Scientist: How can a nanobody cover greasy side chains while also satisfying the exposed backbone and charges around them? That is the problem at this site on arthropod Kelch-like protein 5.

The target, possibly a single domain, is: MSKRRDGVGVGVVNGCLYALGGNDSSASNPNFSRFDCVERYDPKTDTWTMVAPMSVPRSEVGVCVLGDRLMAVGGYDGQQCLTLVEAYDPHLNEWEPVAPLKTGRAGLCVAVVKNLTQ

The starting nanobody is: QVQLQESGGGLVQAGGSLRLSCAASAALSDFDVVGWYRQAPGKERAAAAAASSSGDTAAADSVKGRFTISRDNAKNTVYLQMNSLKPEDTAVYYCAALNLSEDPEAYWGQGTQVTVSS

Predicted complex (target, then binder):
């Protein structure tokens, strides 16, 4: 059985699936159980590509798409829920930190962001 | 090996709804991501919707707000509720179950045809 990644964030950009972070619930060392890695799955070629990682390992990260960029919002680092927001540009293969995105509601809400017009 | 079987496709008029089902031969909790992919005539296969094992979901912009992915772990079944269907939603829809990271694996269904008439 391959290592499982619980609490993976998911996003779809340009026909590809992106899987962000997660937690290896089977890990014996809790200090190394969360992932910062981001994987792109291309269904055209049935290929996985490791793209640039997020700045910190986190699980249950909120994911939304604004324009052609993936937004990684918050998440859990094993000790606390994060307020960090980062944006991934697929053309540059780079993450950049961004100011917290507010939609007029308290807390982080992937569903609210996913309903916005791009 | 894991087998996936789609059902629920068919012919529907624009504005209508369909619900696709994907029965899995293994527990859905064994996969990091389950999802629906589609290939329209003359187009490449592209991700339409995906769900992580923790229930985080994503959808392509073209179907956002109209398609909802869900899962019933007791029945080992993934669903795609498709509302407000448009002729451009005409495609073969495939269910896939994915494991990530060190030994990435993708298991695909055979596909089910959805045809939306104007």
């Amino acid at each position: 059985m391959s290592k499982r990644r619980d609490g993976v964030g998911v996003g779809v950009v340009n026909g590809c699936l992106y899987a962000l972070g997660g937690n290896d619930s089977s890990a014996s060392n809790p200090n190394f159980s969360r992932f910062d890695c981001v994987e792109r799955y291309d269904p055209k070629t049935d290929t996985w590509t490791m793209v640039a990682p997020m700045s910190v390992p986190r699980s249950e990260v909120g994911v939304c798409v604004l324009g052609d960029r993936l937004m990684a919002v918050g998440g859990y680092d094993g000790q606390q829920c994060l307020t960090l927001v980062e944006a991934y540009d697929p053309h540059l293969n780079e993450w950049e930190p961004v100011a917290p995105l507010k939609t007029g509601r308290a807390g982080l809400c992937v569903a609210v962001v996913k309903n916005l017009t791009q | 090996q894991v087998q996936l079987q789609e059902s629920g496709g068919g012919l529907v008029q624009a504005g209508g709804s369909l619900r696709l089902s994907c029965a899995a031969s293994a527990a859905l909790s064994d996969f990091d991501v389950v999802g629906w992919y589609r290939q329209a005539p003359g187009k490449e296969r592209a991700a339409a919707a995906a769900a992580s094992s923790s229930g985080d979901t994503a959808a392509a912009d073209s179907v956002k707000g109209r398609f909802t992915i869900s899962r019933d772990n007791a029945k080992n079944t993934v669903y795609l509720q498709m509302n407000s269907l448009k002729p451009e939603d005409t495609a073969v829809y495939y269910c896939a179950a994915l494991n990530l990271s060190e030994d990435p694996e993708a298991y695909w269904g055979q596909g089910t045809q959805v045809t939306v008439s104007s």

Colleague: All structures and binding effects here are computed, with nothing measured. Numbering runs sequentially along each chain, without an antibody scheme.

Scientist: Take S52D, S53N and S54R in CDR2. Ser52 hydrogen-bonds to the target's Val8 backbone, and the other serines graze that loop.

Colleague: Predicted affinity falls. Asn53 bonds to target Asp6 and Arg54 reaches target Gly7 and Glu60, but binder positions 52 and 56 lose their bonds to target backbone, which probably matters more. The start remains our template.

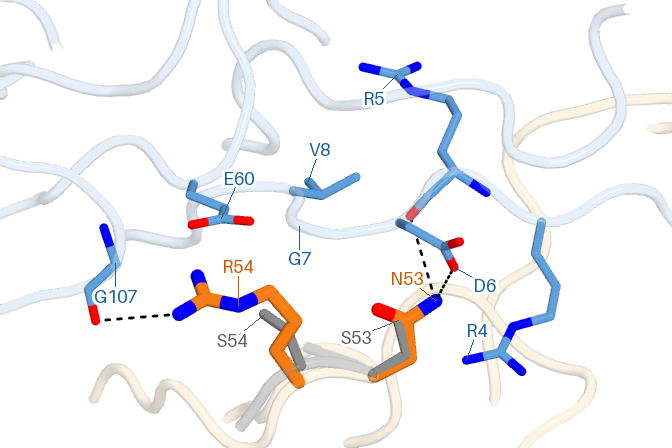
S54R and S53N near target Asp6, Gly7 and Glu60, with old side chains gray, new ones orange and target residues blue. Here and below, any dashes link polar atoms that lie close in one sampled model; the description keeps to bonds found in a majority of the models.

Scientist: What about S53W, A58T and L98F? Ser53 skims target Arg5 and Asp6, Ala58 meets target Val10 and Gly11, and Leu98 rests on target Tyr41 and Trp48.

Colleague: Predicted binding is far weaker. No reliable pose emerges, so crowding by the larger side chains is only a guess.

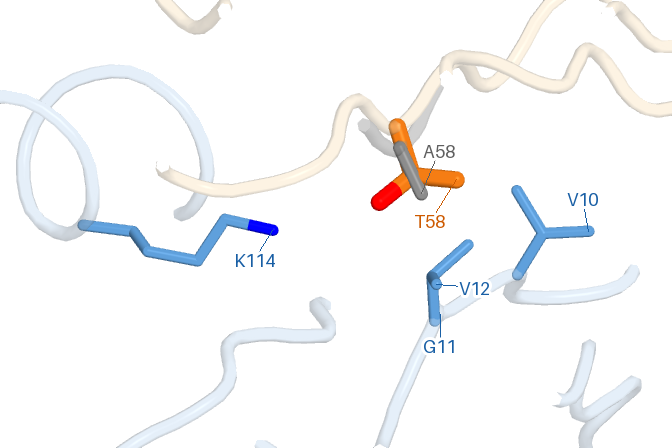
A58T beside target Val10, Gly11 and Val12.

Scientist: And V33W with A106M? Val33 touches target Val10 and Leu17, and Ala106 touches target Tyr41.

Colleague: This variant is a much poorer predicted binder. The added bulk may not fit, but its placement is too uncertain to tell.

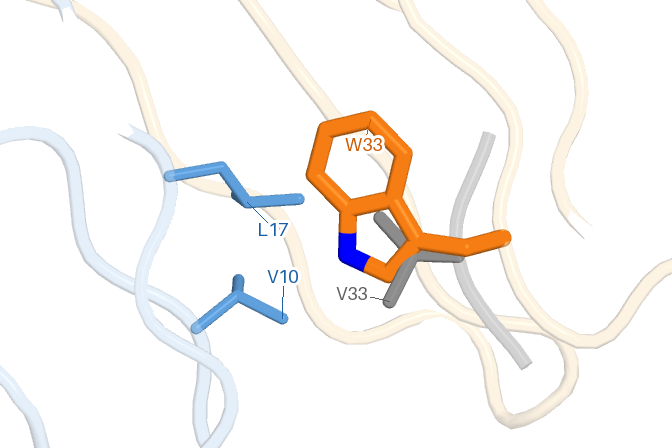
V33W beside target Val10 and Leu17.

Scientist: In CDR3, consider L98M, E102G and A106T. Leu98 lies against target Tyr41 and Trp48, Ala106 shares that tyrosine, and Glu102 has no steady partner.

Colleague: Predicted affinity rises, making this the template. Met98 keeps both rings and adds target Leu17, while Thr106 hydrogen-bonds to target Trp48. Methionine's flexible reach and the new hydroxyl may outweigh losses elsewhere, including binder Asp56's bond to target backbone.

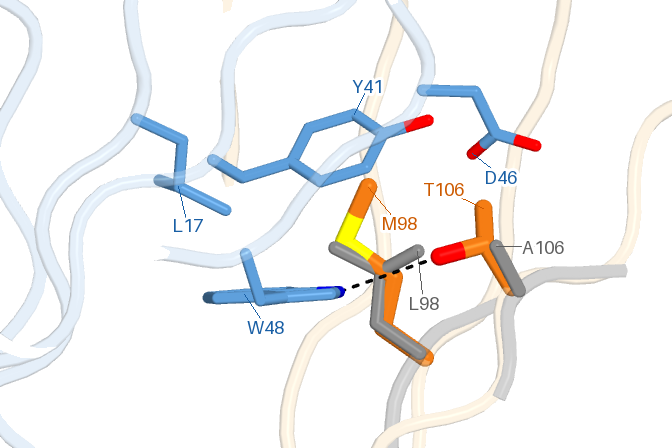
L98M and A106T among target Leu17, Tyr41 and Trp48.

Scientist: What of F31D and S54N? Phe31 makes no lasting contact, and Ser54 only brushes target Gly7.

Colleague: They are predicted to impair binding severely, leaving no dependable pose. The contacts don't explain it; perhaps Phe31 supports CDR1's shape.

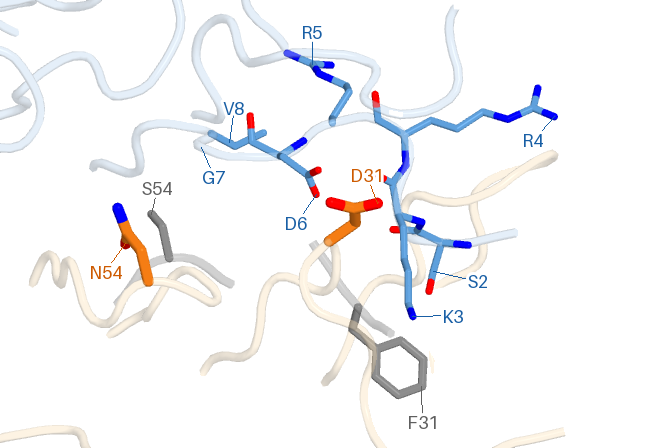
F31D and S54N laid onto the template's pose, near target Ser2 through Val8.

Scientist: Next, N99Q and P104H? Asn99 lacks a steady contact, while Pro104 sits on target Trp48.

Colleague: Predicted binding is stronger, and both are carried forward. His104 keeps the tryptophan contact and hydrogen-bonds to target Glu39, so a polar ring plausibly suits this boundary. Binder Ser29 and Ser101 also gain bonds to target Arg4 and Lys3, respectively, so the benefit may be distributed.

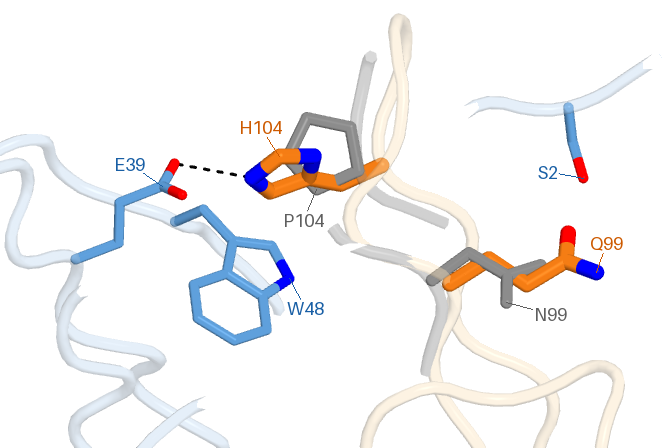
P104H and N99Q with target Ser2, Glu39 and Trp48.

Scientist: How about M98F with H104P? Met98 spans target Leu17, Tyr41 and Trp48, and His104 holds target Glu39 and Trp48.

Colleague: The pair is predicted to be deleterious. Phe98 keeps the same partners, but proline cannot bond to the glutamate. That loss, with lost links to target Arg4, may be responsible.

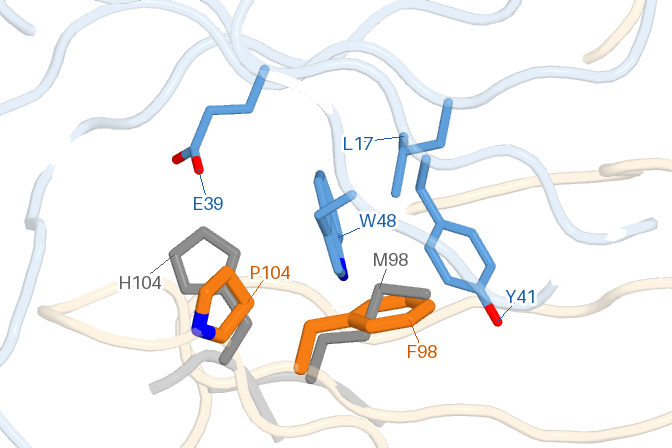
M98F and H104P among target Leu17, Glu39, Tyr41 and Trp48.

Scientist: Suppose H104P comes with D56S and T106V? Asp56 grazes target Val10 and Val61, and Thr106 now only skims target Tyr41, Asp46 and Trp48.

Colleague: Predicted affinity is about unchanged, so the template stays. Val106 settles against both rings and binder Ser52 regains its bond to target Val8, possibly offsetting the lost histidine.

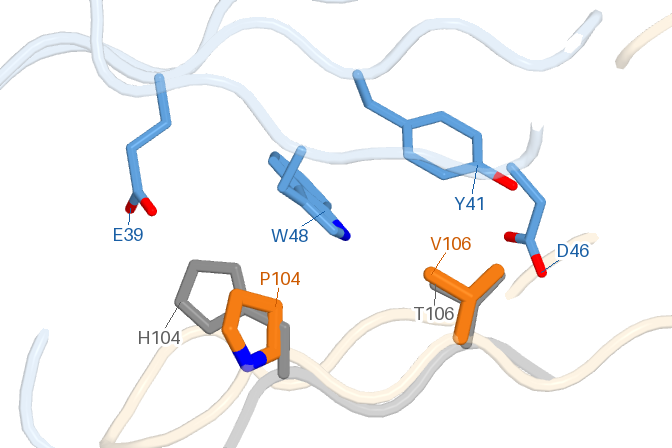
T106V and H104P near target Glu39, Tyr41 and Trp48.

Scientist: And M98F with H104Y, replacing the methionine on the hydrophobic patch and the histidine on target Glu39?

Colleague: That gives a poorer predicted binder. Both rings keep their predecessors' partners, even the hydrogen bond, so local contacts don't explain it. Both M98F variants lose binder Asp32's salt bridge to target Arg4, hinting at a shifted fit.

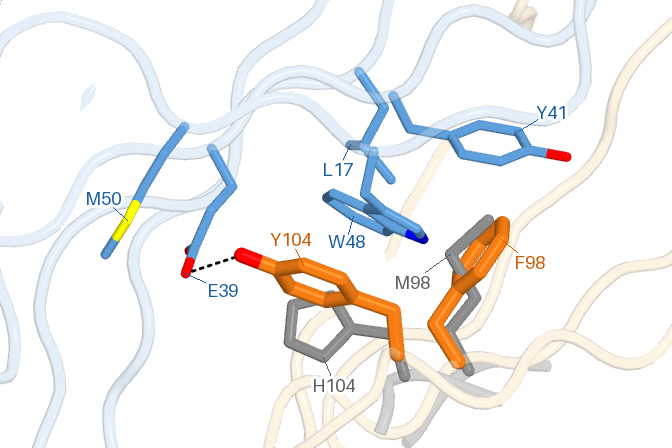
M98F and H104Y near target Leu17, Glu39, Tyr41 and Trp48.

Scientist: What do S53L and D56R do? Ser53 lightly touches target Arg4, as Asp56 does target Val10 and Val61.

Colleague: Together they are predicted to be neutral, and aren't kept. Leu53 finds no steady partner. Arg56 forms a salt bridge with target Glu60, perhaps only repaying the cost of shedding water.

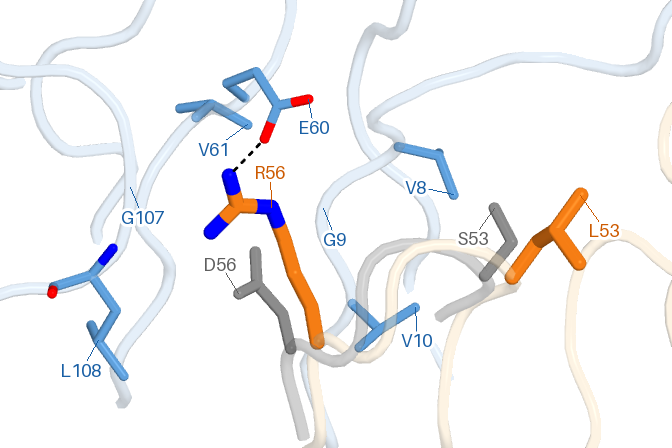
D56R and S53L with target Val10, Glu60 and Val61.

Scientist: And S53R with D56S, at those same loosely engaged positions?

Colleague: These are predicted to improve binding and join the template. Arg53 pairs with target Asp6, despite lying against the target's positive Arg4. Ser56 and Ser52 bond to the backbone of target Val10 and Val8, respectively. A short hydroxyl probably fits well there, though neither replacement is isolated.

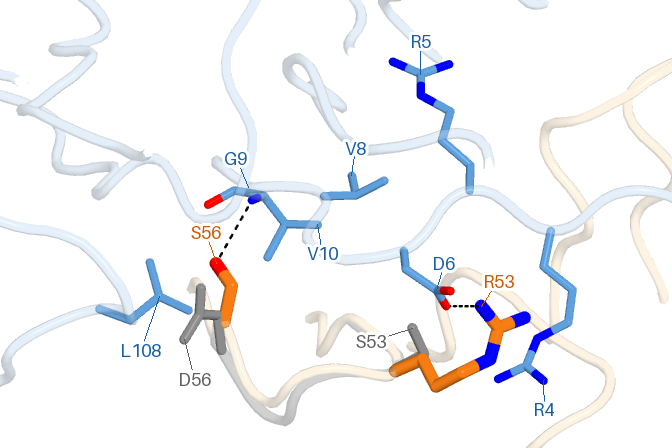
D56S and S53R near target Arg4, Asp6 and Val10.

Scientist: Consider S52Y and G55A. Ser52 bonds to and rests against target Val8, while Gly55 brushes target Leu108.

Colleague: Predicted affinity falls sharply. Tyr52 bonds to target Arg5's backbone instead, while binder Asp32 and Ser56 lose their bonds to target backbone. The large ring may displace its neighbors, or alanine may strain the turn.

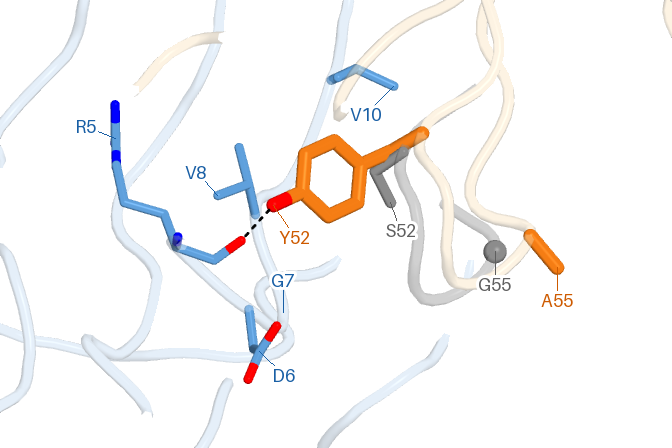
S52Y and G55A near target Arg5, Val8 and Val10.

Scientist: What about R53L and H104P, where the old residues engage target Asp6 and Glu39?

Colleague: Predicted binding weakens. Leu53 has no stable contact and Pro104 retains only target Trp48. Leaving both carboxylates without these partners is the likely cost.

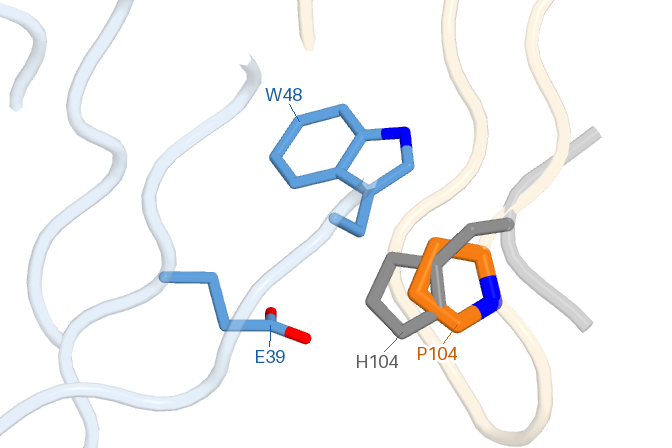
H104P beside target Glu39 and Trp48.

Scientist: And the same histidine replacement, H104P, with S56I? Ser56 bonds to target Val10's backbone.

Colleague: This variant is a poorer predicted binder. Ile56 leans on target Gly9 and Glu60, but neither new side chain can hydrogen-bond, and gains at binder Thr106 and Trp108 apparently don't compensate.

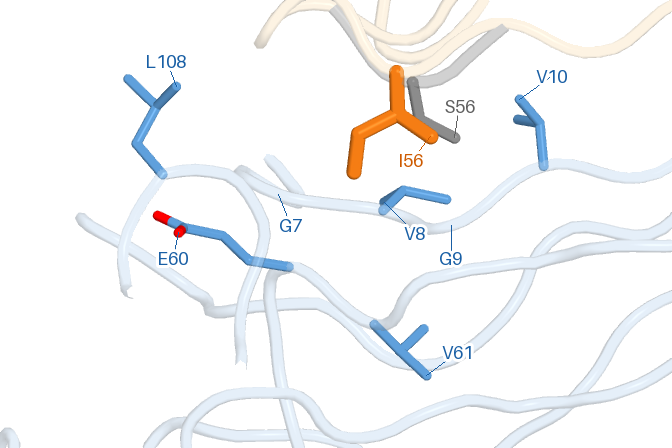
S56I near target Gly9, Val10 and Glu60.

Scientist: How do M98L and L100E fare? Met98 covers target Leu17 and both rings, and Leu100 nestles among target Arg5, Val8 and Trp48.

Colleague: They are predicted to impair binding. Leu98 no longer reaches target Leu17. Glu100 forms a salt bridge with target Arg5 but approaches target Glu39, so repulsion may compound the lost packing.

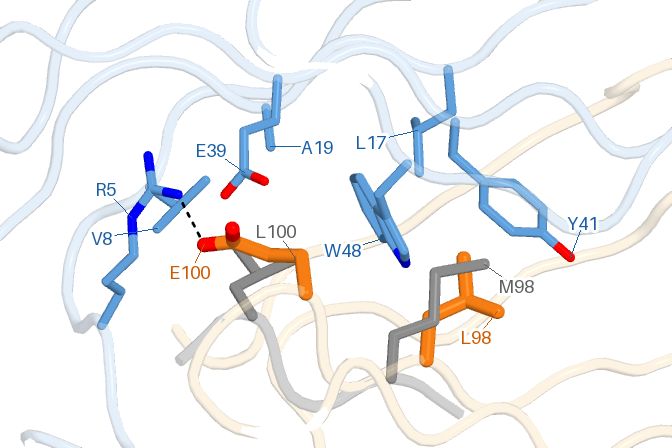
L100E and M98L among target Arg5, Leu17, Glu39 and Trp48.

Scientist: Then S54Q with L100F? Ser54 skims target Gly7 and Val8, and Leu100 occupies that same niche.

Colleague: Predicted affinity holds about level, and the template stands. Phe100 adds target Ala19, and Gln54 bonds to target Asp6 and Gly7. Binder Ser52 and Ser56 lose their hydrogen bonds, possibly cancelling the gains.

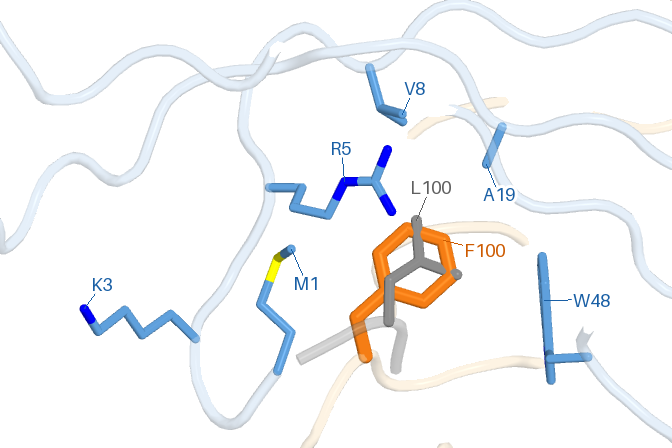
L100F among target Arg5, Val8, Ala19 and Trp48.

Scientist: What of G55S and L100P? Gly55 grazes target Leu108, and Leu100 touches target Arg5, Val8 and Trp48.

Colleague: Predicted binding is weaker. Pro100 meets target Ala19 and Trp48 but gives up the arginine and valine, suggesting too short a reach. Ser55 has no steady contact, though losing glycine could matter too.

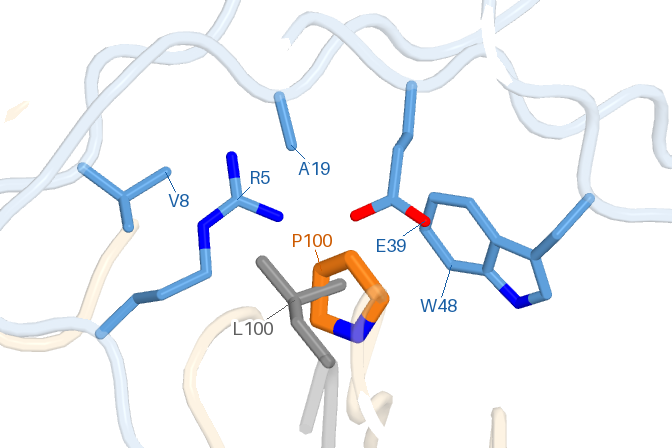
L100P among target Arg5, Val8, Ala19 and Trp48.

Scientist: And L100R in that niche, with A58V? Ala58 lies on target Val10 and Gly11.

Colleague: The combination is predicted to be strongly deleterious. Arg100 pairs with target Glu39 but sits near target Arg5, so either charge here meets a like charge. Val58 adds target Val12, yet binder Val33, Ser56 and Met98 lose contacts, suggesting a disturbed fit.

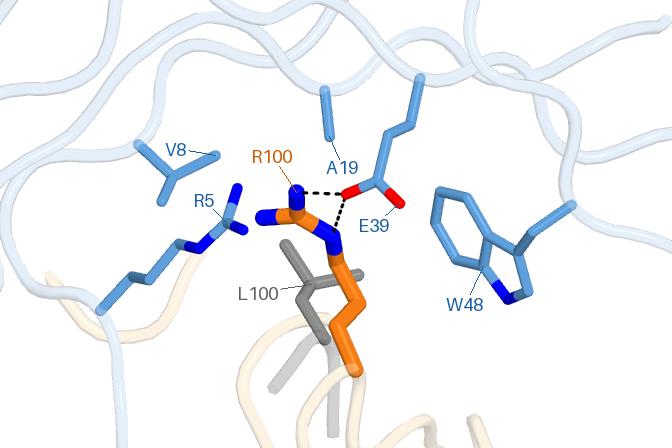
L100R near target Arg5, Glu39 and Trp48.

Scientist: What about S54T and T57S? Ser54 brushes target Gly7 and Val8, and Thr57 scarcely reaches target Val10.

Colleague: They are predicted to be neutral and aren't retained. Thr54 bonds to target Gly7's backbone, perhaps merely replacing water, while Ser57 stays peripheral.

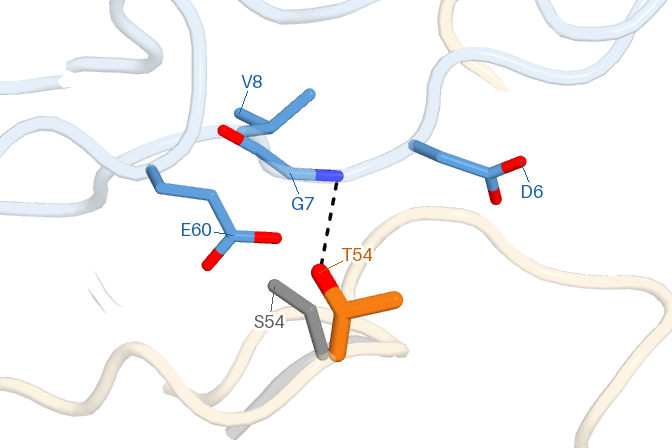
S54T near target Asp6, Gly7 and Val8.

Scientist: Which design is best overall?

Colleague: The one carrying S53R, D56S, L98M, N99Q, E102G, P104H and A106T. It is a far better predicted binder than the start, with a confidently modelled interface.

Its sequence is: QVQLQESGGGLVQAGGSLRLSCAASAALSDFDVVGWYRQAPGKERAAAAAASRSGSTAAADSVKGRFTISRDNAKNTVYLQMNSLKPEDTAVYYCAAMQLSGDHETYWGQGTQVTVSS

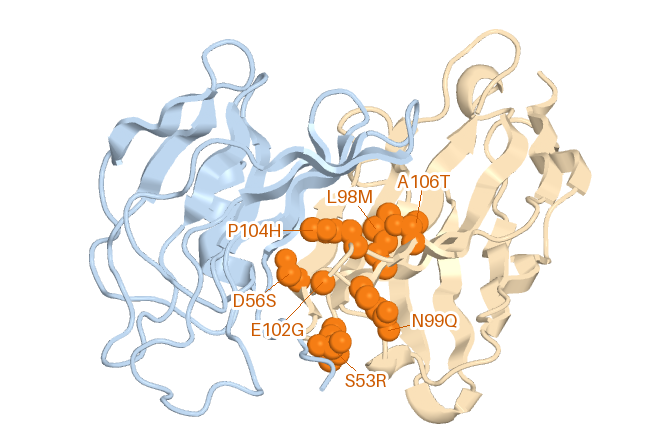
The whole final complex, with the target pale blue, the binder pale orange and side chains that differ from the start as orange spheres.

Scientist: So what does this target want from a binder?

Colleague: The predictions favor nonpolar cover for target Leu17, Tyr41 and Trp48: flexible methionine at binder position 98, with leucine or phenylalanine at 100. Around that, they favor binder His104 and Arg53 facing target Glu39 and Asp6, and small hydroxyls at binder positions 52 and 56 for the exposed backbone. The binder's unchanged Asp32, Val33 and Ala58 add support, as do framework Tyr37, Glu44, Arg45, Ala47 and Trp108.

Because replacements came in groups, the cautions are inferences. In the binder, the predictions disfavor charge or proline at 100, phenylalanine at 98, extra bulk at 33, 52 or 58, and giving up Phe31, Gly55 or, without compensation, His104.